The target is the DNA-directed RNA polymerase subunit beta of Mycoavidus cysteinexigens, or possibly one domain of it.

Target sequence: MSAFQAVSCAGTRATVRPLRDITRELDKVLQGLSSEKVTPGKMTTAEHLERIARDLNQSLMTPVGVCASKTLSLMARLTHLVEQIEEKIKSGAEMEAEQSILAEMAADTVQLQRKINDERLATPLSSTEDLNILDGFNGEANKIRGTIKHLQESIELVQDNAALIEKNQALKQKISELKNNALARA

Starting binder: MINEVIELIEEVIDAIEDGDKEKAEKVADKVDEKIDEVEEENPGNRFIQIIVQILEFISYILRKIIENPDSKSNSSDLSTAKLLLKFVKKLV

The predicted pose of the binder on its target:
């Protein structure tokens, strides 16, 4: 098998996914987690959510309130992280720290959903409003998990694209060297 | 007082679901004004401050929906606003 055949096969089996497609999928996620200020001249969305979550935690809220506080805290952390990841994808920066934070947040979200389920099981069936609110926060947690999965996949795609581009450049250099060697023999 | 804000927010949500942007904007202005009144009338009340912060975030979500009627996130955002409103109603 010649080097030219190996290069051709490798190039046709894997395609570089355009960065604009990855960014477009992240923009869909960002539409749900806007970083715009909540009130002109006040706070960003992440800052507002974190303040609400902290104040709920400090005020000795009901078990439903604890679930609300933890959900809002994760939303705030996720909003901030989405912004950082999009910026780093555009700049080509390394994202090992962000991948670690995403894995931690995925575990935290699973633990939150376990707490919501435990509280739901402890809630009397006649307390339909509390059950509806708990189901609502579980729905928000499901959205958070979906977003985390999308971010993890996007980072992996960017890393795969970078590896493929590097491979293609190395192979192009080898082809150029082989062509130059053939010309020198003529 | 807080109940008045809740009723106005429900009116904004209804206007959004009816597609009446002009009514939604007018009532949203009243929501913001009433929230400011609640905050000014209850300085230093930590419980009221928490409620106000949540109501301000709901108002922000609803404004985003009103201003961007073609956004694909609007259904999800409206669901979040409704959830937070239910939570506020439970607290008061």

All structures and changes in binding described here come from prediction, not measurement.

The mutant p.Tyr60Phe + p.Ser79Glu + p.Phe87Ile is predicted to be strongly affinity-lowering. In the starting binder, Tyr60 hydrogen-bonds to target Ser34, Ser79 grazes target Lys143, and Phe87 rests among target Leu56, Val64, Gly65, Ala68 and Phe137. The mutant cannot be placed reliably on the target. Losing the hydroxyl at 60 or the ring at 87 could be responsible, but the mutations are not separated. The starting binder remains the current lead.

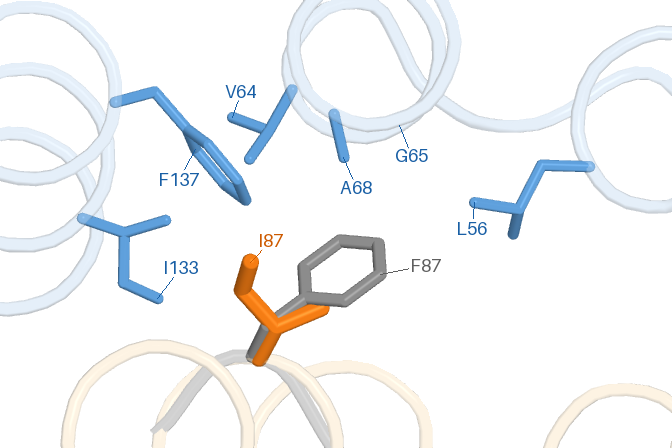
The p.Phe87Ile site near target Leu56, Val64 and Phe137, with the mutant laid onto the earlier pose (old side chain gray, new orange, target residues blue). The close-ups each come from a single predicted structure, whose polar contacts are dashed; the discussion ignores those that don't recur across predictions.

For p.Gln53Glu, we would expect much stronger binding than the current lead's. Binder Gln53, in helix 3, lies against target Arg51 and Ile52 and hydrogen-bonds to Asp55 and, through a backbone bond, to His48. Glutamate gives up those bonds and rests against Arg51 and Asp55, while binder Tyr60 gains contact with target His48. The positive Arg51 may suit an acid, but no salt bridge forms with it and Asp55 brings a like charge close, so the contacts explain the gain poorly. This mutant becomes the current lead.

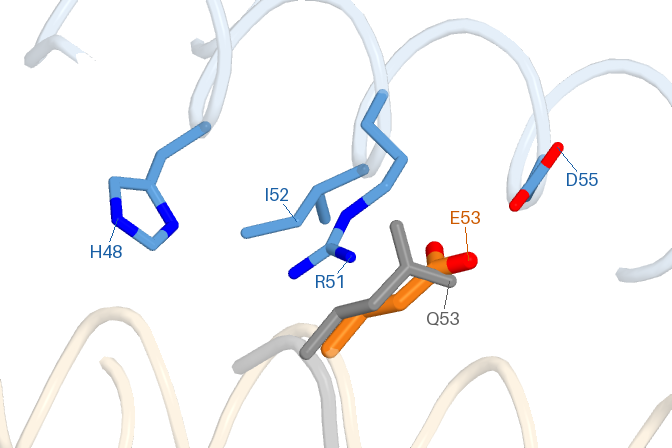
The p.Gln53Glu site with target His48, Arg51, Ile52 and Asp55.

The binder with p.Lys90Asn is a far weaker predicted hit than the current lead. Lys90, in binder helix 4, reaches target Ile133 and forms a salt bridge with Asp130; asparagine keeps no lasting contact and is probably too short to span the gap. The binder shifts, losing the bridge from its Glu56 to target Arg51 and the hydrogen bonds from its Ser76 to target Lys143. Lys90 stays.

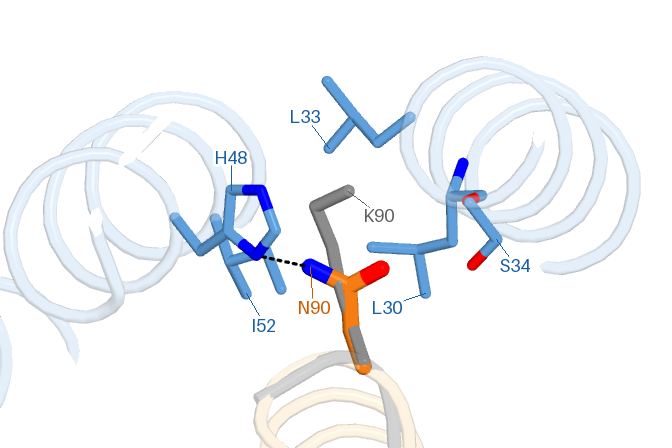
The p.Lys90Asn site, with the old binder laid onto the new pose and target Leu30, Leu33, Ser34, His48 and Ile52 drawn.

With p.Phe57Val + p.Tyr60Trp + p.Lys89Arg in place, the modelled binder falls far short of the current lead. Binder Phe57 covers target Thr45, His48, Leu49 and Ile52, and Tyr60 now hydrogen-bonds to target Glu36 and Thr45, whereas Lys89 only brushes target Glu129. No dependable complex emerges. Valine may underfill the first site, or tryptophan crowd the second, and the set is dropped.

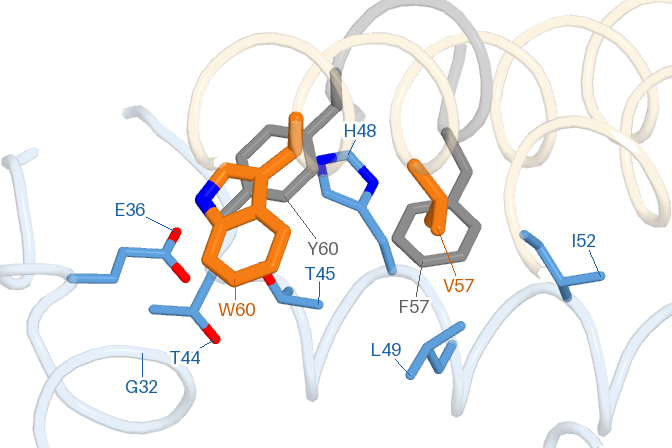
The p.Phe57Val and p.Tyr60Trp sites with target Glu36, Thr45, His48, Leu49 and Ile52.

In the p.Glu53Tyr mutant, the binder's predicted hold on the target is much weaker. Glutamate's contacts with target Arg51 and Asp55 give way to an uncertain binding mode. A bulky, neutral ring seems ill-suited to this charged patch, even though it removes the like-charge pairing. Glu53 is retained.

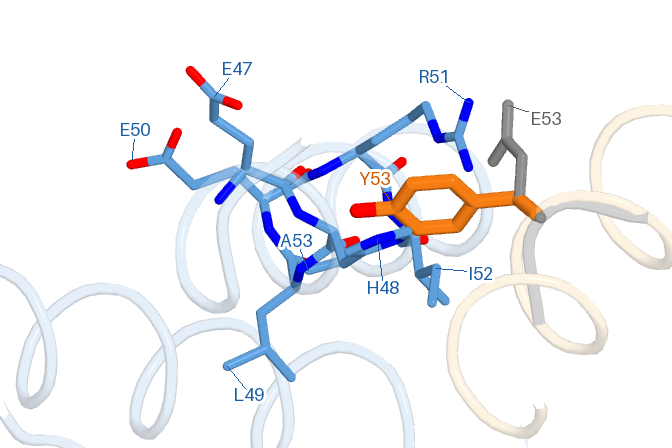
The p.Glu53Tyr site near target His48, Arg51 and Ile52, with the mutant laid onto the earlier pose.

Per the model, p.Tyr60Thr + p.Ser71Gln + p.Phe87Met probably lowers affinity sharply. Ser71, in a binder loop, hardly meets target Gln31, so the likelier causes are the lost rings. Threonine may not reach target Glu36, and flexible methionine may fill the hydrophobic site at target Leu56 and Phe137 less well. With no trustworthy pose these remain conjectures, and the current lead stands.

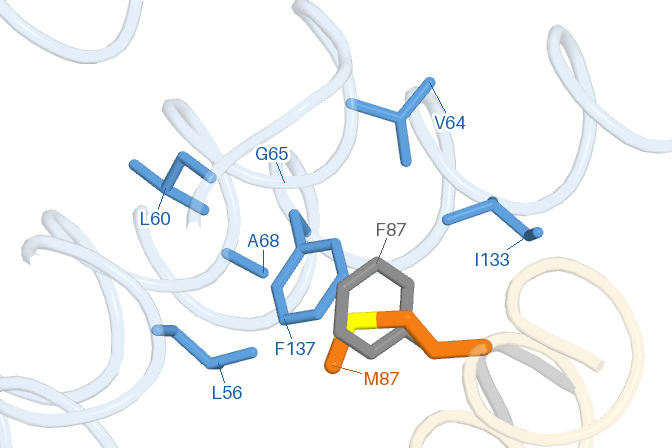
The p.Phe87Met site with target Leu56, Val64, Ala68, Ile133 and Phe137.

The mutant p.Glu56Asp is predicted to be affinity-preserving. Binder Glu56 forms a salt bridge with target Arg51, while the shorter aspartate only skims Arg51 and His48. The bridge thus appears dispensable, perhaps because water competes for both charges. Since nothing is gained, Glu56 stays.

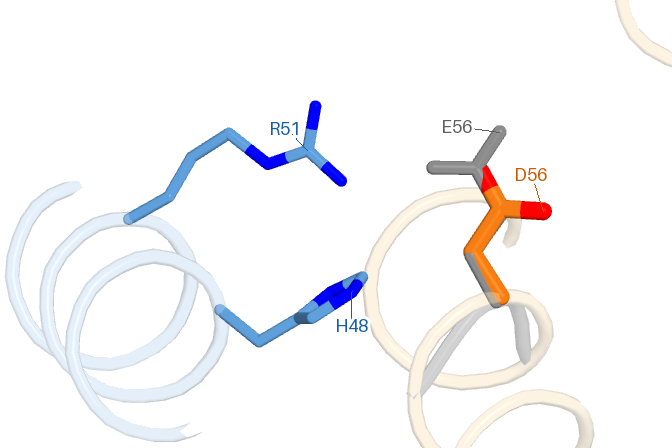
The p.Glu56Asp site with target His48 and Arg51.

For p.Tyr60His + p.Lys90Tyr + p.Val92Ala, we would expect stronger binding than the current lead's. Binder His60 keeps the hydrogen bonds to target Glu36 and Thr45, except the one to the Thr45 backbone, and adds Thr44 to its packing against Thr45 and His48. Tyr90 trades the salt bridge with target Asp130 for a hydrogen bond and spreads from Ile133 onto Val64 and Glu129. Position 92 makes no stable contact either way.

Nearby, binder Lys86 and Phe87 pick up target Ile133 as Leu83 releases it, and Phe87 leaves target Val64 and Gly65. Rings that both pack and hydrogen-bond plausibly suit these partly polar sites, though no single mutation can be credited. All three pass into the current lead.

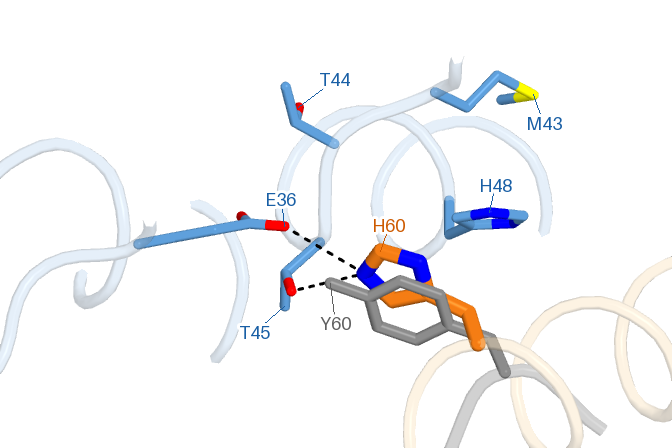
The p.Tyr60His site with target Glu36, Met43, Thr44, Thr45 and His48.

The binder with p.Lys86Arg is a much weaker predicted hit than the current lead. Lys86 lies against target Ile133, but arginine finds no steady partner despite carrying the same charge. The binder moves, and its Glu56 loses the bridge to target Arg51, Ser76 its backbone bond to target Lys143, and Thr80 its packing on target Glu140. The long side chain with its broad guanidinium tip may fit poorly here. Lys86 is kept.

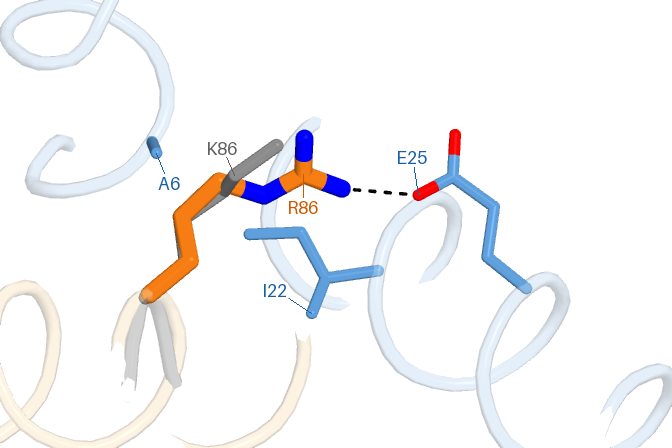
The p.Lys86Arg site, with the old binder laid onto the new pose and target Ala6, Ile22 and Glu25 drawn.

With p.Arg46Thr in place, the modelled binder matches the current lead. Binder Arg46 hydrogen-bonds to target Gln58 and Ser59 in the starting complex, but by now only grazes Ser59, as does threonine. This rim position seems to contribute little, and the mutation is not adopted.

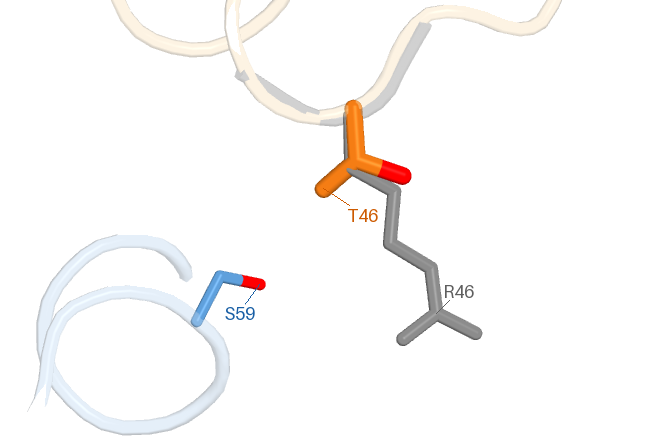
The p.Arg46Thr site with target Ser59.

In the p.Glu56Gln mutant, the binder's computed hold on the target is essentially unchanged. A hydrogen bond to target Arg51 replaces the salt bridge. As with aspartate, a polar side chain appears sufficient without the ion pair. The current lead keeps Glu56.

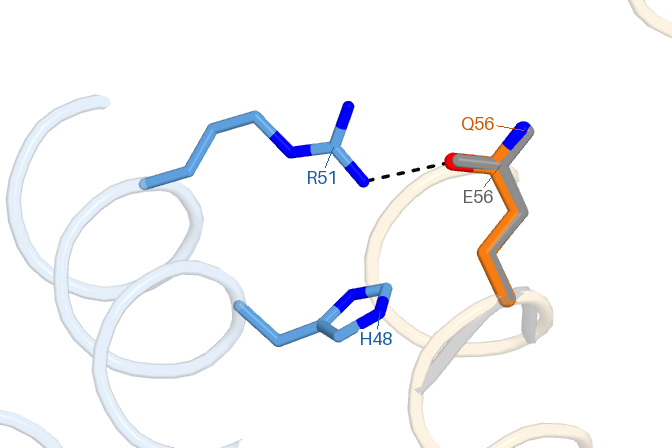
The p.Glu56Gln site with target His48 and Arg51.

Per the model, p.Glu53Gln probably lowers affinity greatly. Restoring the original amide beside target Arg51 and Asp55 leaves no well-defined complex. Glutamine and glutamate are nearly the same shape, so the negative charge seems to matter, although the contacts do not show how. Glu53 remains.

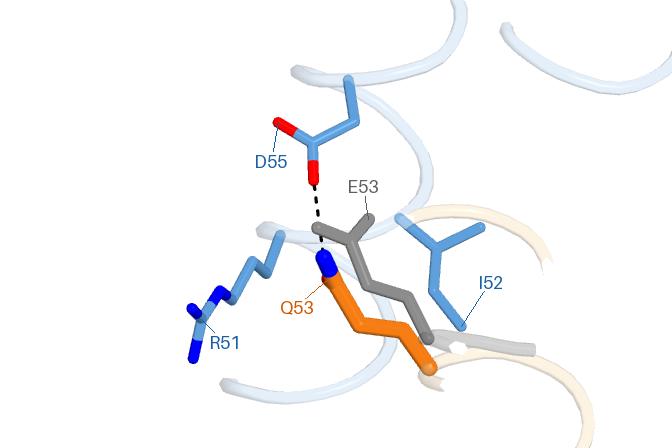
The p.Glu53Gln site with target Arg51, Ile52 and Asp55.

The mutant p.Lys86His is predicted to be affinity-preserving. Histidine keeps lysine's contact with target Ile133 and also touches Asn132. Given the arginine result, fitting against Ile133 probably counts for more here than positive charge. The current lead is unchanged.

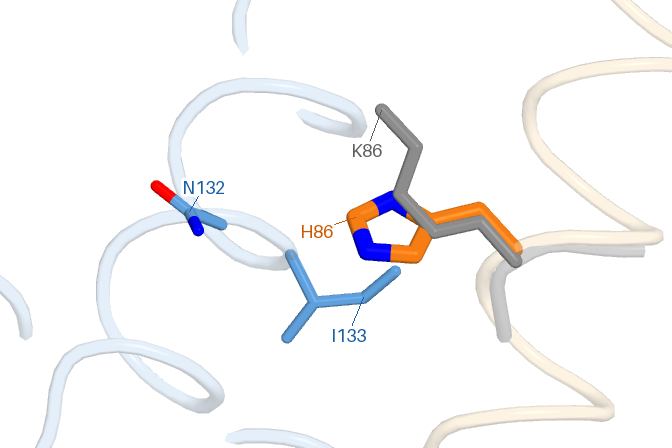
The p.Lys86His site with target Asn132 and Ile133.

For p.Glu56Ile, we would expect weaker binding than the current lead's. Isoleucine loses the bridge to target Arg51 and scarcely reaches His48; binder Glu53 pairs with Arg51 instead. Because aspartate and glutamine also lack the bridge without penalty, the cost more likely comes from placing a branched, nonpolar group in polar surroundings. The mutation is discarded.

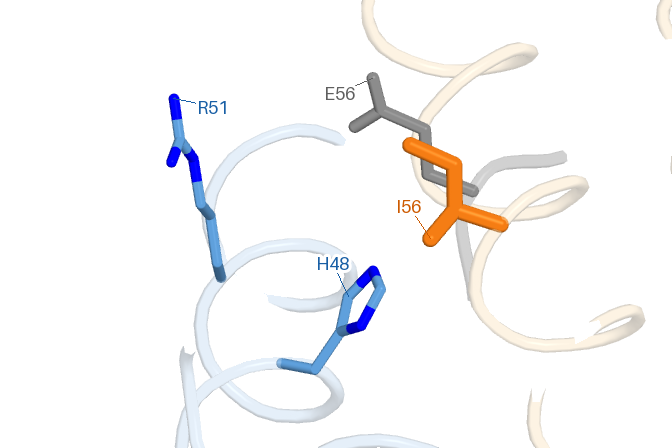
The p.Glu56Ile site with target His48 and Arg51.

The binder with p.Ser76Glu + p.Thr80Tyr + p.Leu91Gln is a far weaker predicted hit than the current lead. In binder helix 4, Ser76 hydrogen-bonds to target Lys143 and Thr80 to both Glu140 and Lys143, while Leu91 is only in light contact with target Leu60. The mutant has no reliable placement. Larger side chains may disrupt this close polar network, though the individual effects are unknown. None is carried forward.

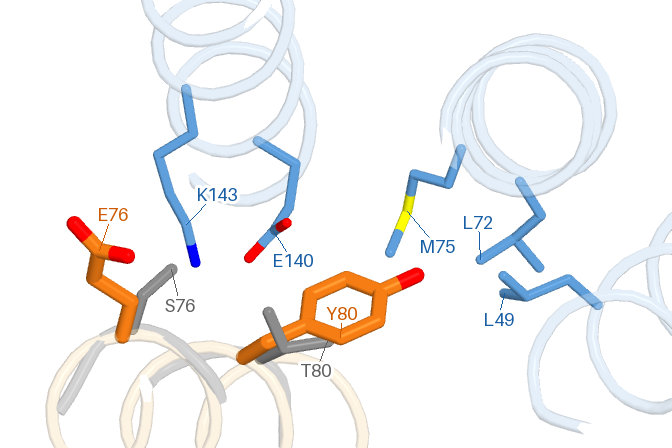
The p.Ser76Glu and p.Thr80Tyr sites near target Leu72, Met75, Glu140 and Lys143, with the mutant laid onto the earlier pose.

With p.Ile50His + p.Glu53Asp + p.Tyr90His in place, the modelled binder underperforms the current lead by a wide margin. Binder Ile50 rests against target Asp55 and Leu56, and histidine makes that contact more polar. Aspartate shortens the reach toward target Arg51, and His90 offers less surface than tyrosine to target Val64 and Ile133. Any of these could explain why no convincing pose is found, and the set is rejected.

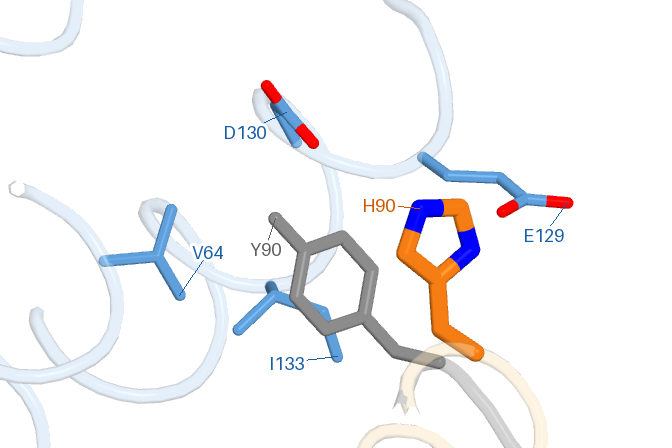
The p.Tyr90His site near target Val64, Glu129, Asp130 and Ile133, with the mutant laid onto the earlier pose.

The best design overall carries p.Gln53Glu + p.Tyr60His + p.Lys90Tyr + p.Val92Ala. It has a confidently modelled interface and is predicted to bind far better than the starting binder.

Final binder: MINEVIELIEEVIDAIEDGDKEKAEKVADKVDEKIDEVEEENPGNRFIQIIVEILEFISHILRKIIENPDSKSNSSDLSTAKLLLKFVKYLA

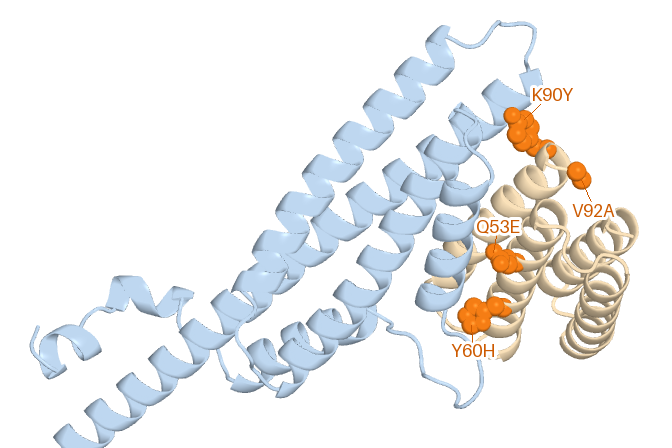
The whole final complex, with the target pale blue, the binder pale orange and the side chains that differ from the start as orange spheres.

The predictions favor a binder that presents a nonpolar center, flanked by polar contacts, on helices 3 and 4. Binder Ile50, Ile54 and Phe57 cover target Leu56, Ile52 and Leu49, while Leu83 and Phe87 meet target Phe137, although none of these is tested alone. The clearest preference is for glutamate at binder position 53, beside target Arg51. Rings able to hydrogen-bond are favored, as a pair, at 60 (histidine, toward target Glu36 and Thr45) and 90 (tyrosine, toward target Asp130). Small hydroxyl side chains at 76 and 80 serve target Glu140 and Lys143. Binder position 56 accepts glutamate, aspartate or glutamine, 86 takes lysine or histidine against target Ile133, and 46 tolerates threonine.

The single changes to avoid in the binder are glutamine or tyrosine at 53, isoleucine at 56, arginine at 86 and asparagine at 90. Replacing Ile50, Phe57 or Phe87, or enlarging Ser76 and Thr80, also looks risky, though that evidence comes only from combined mutations.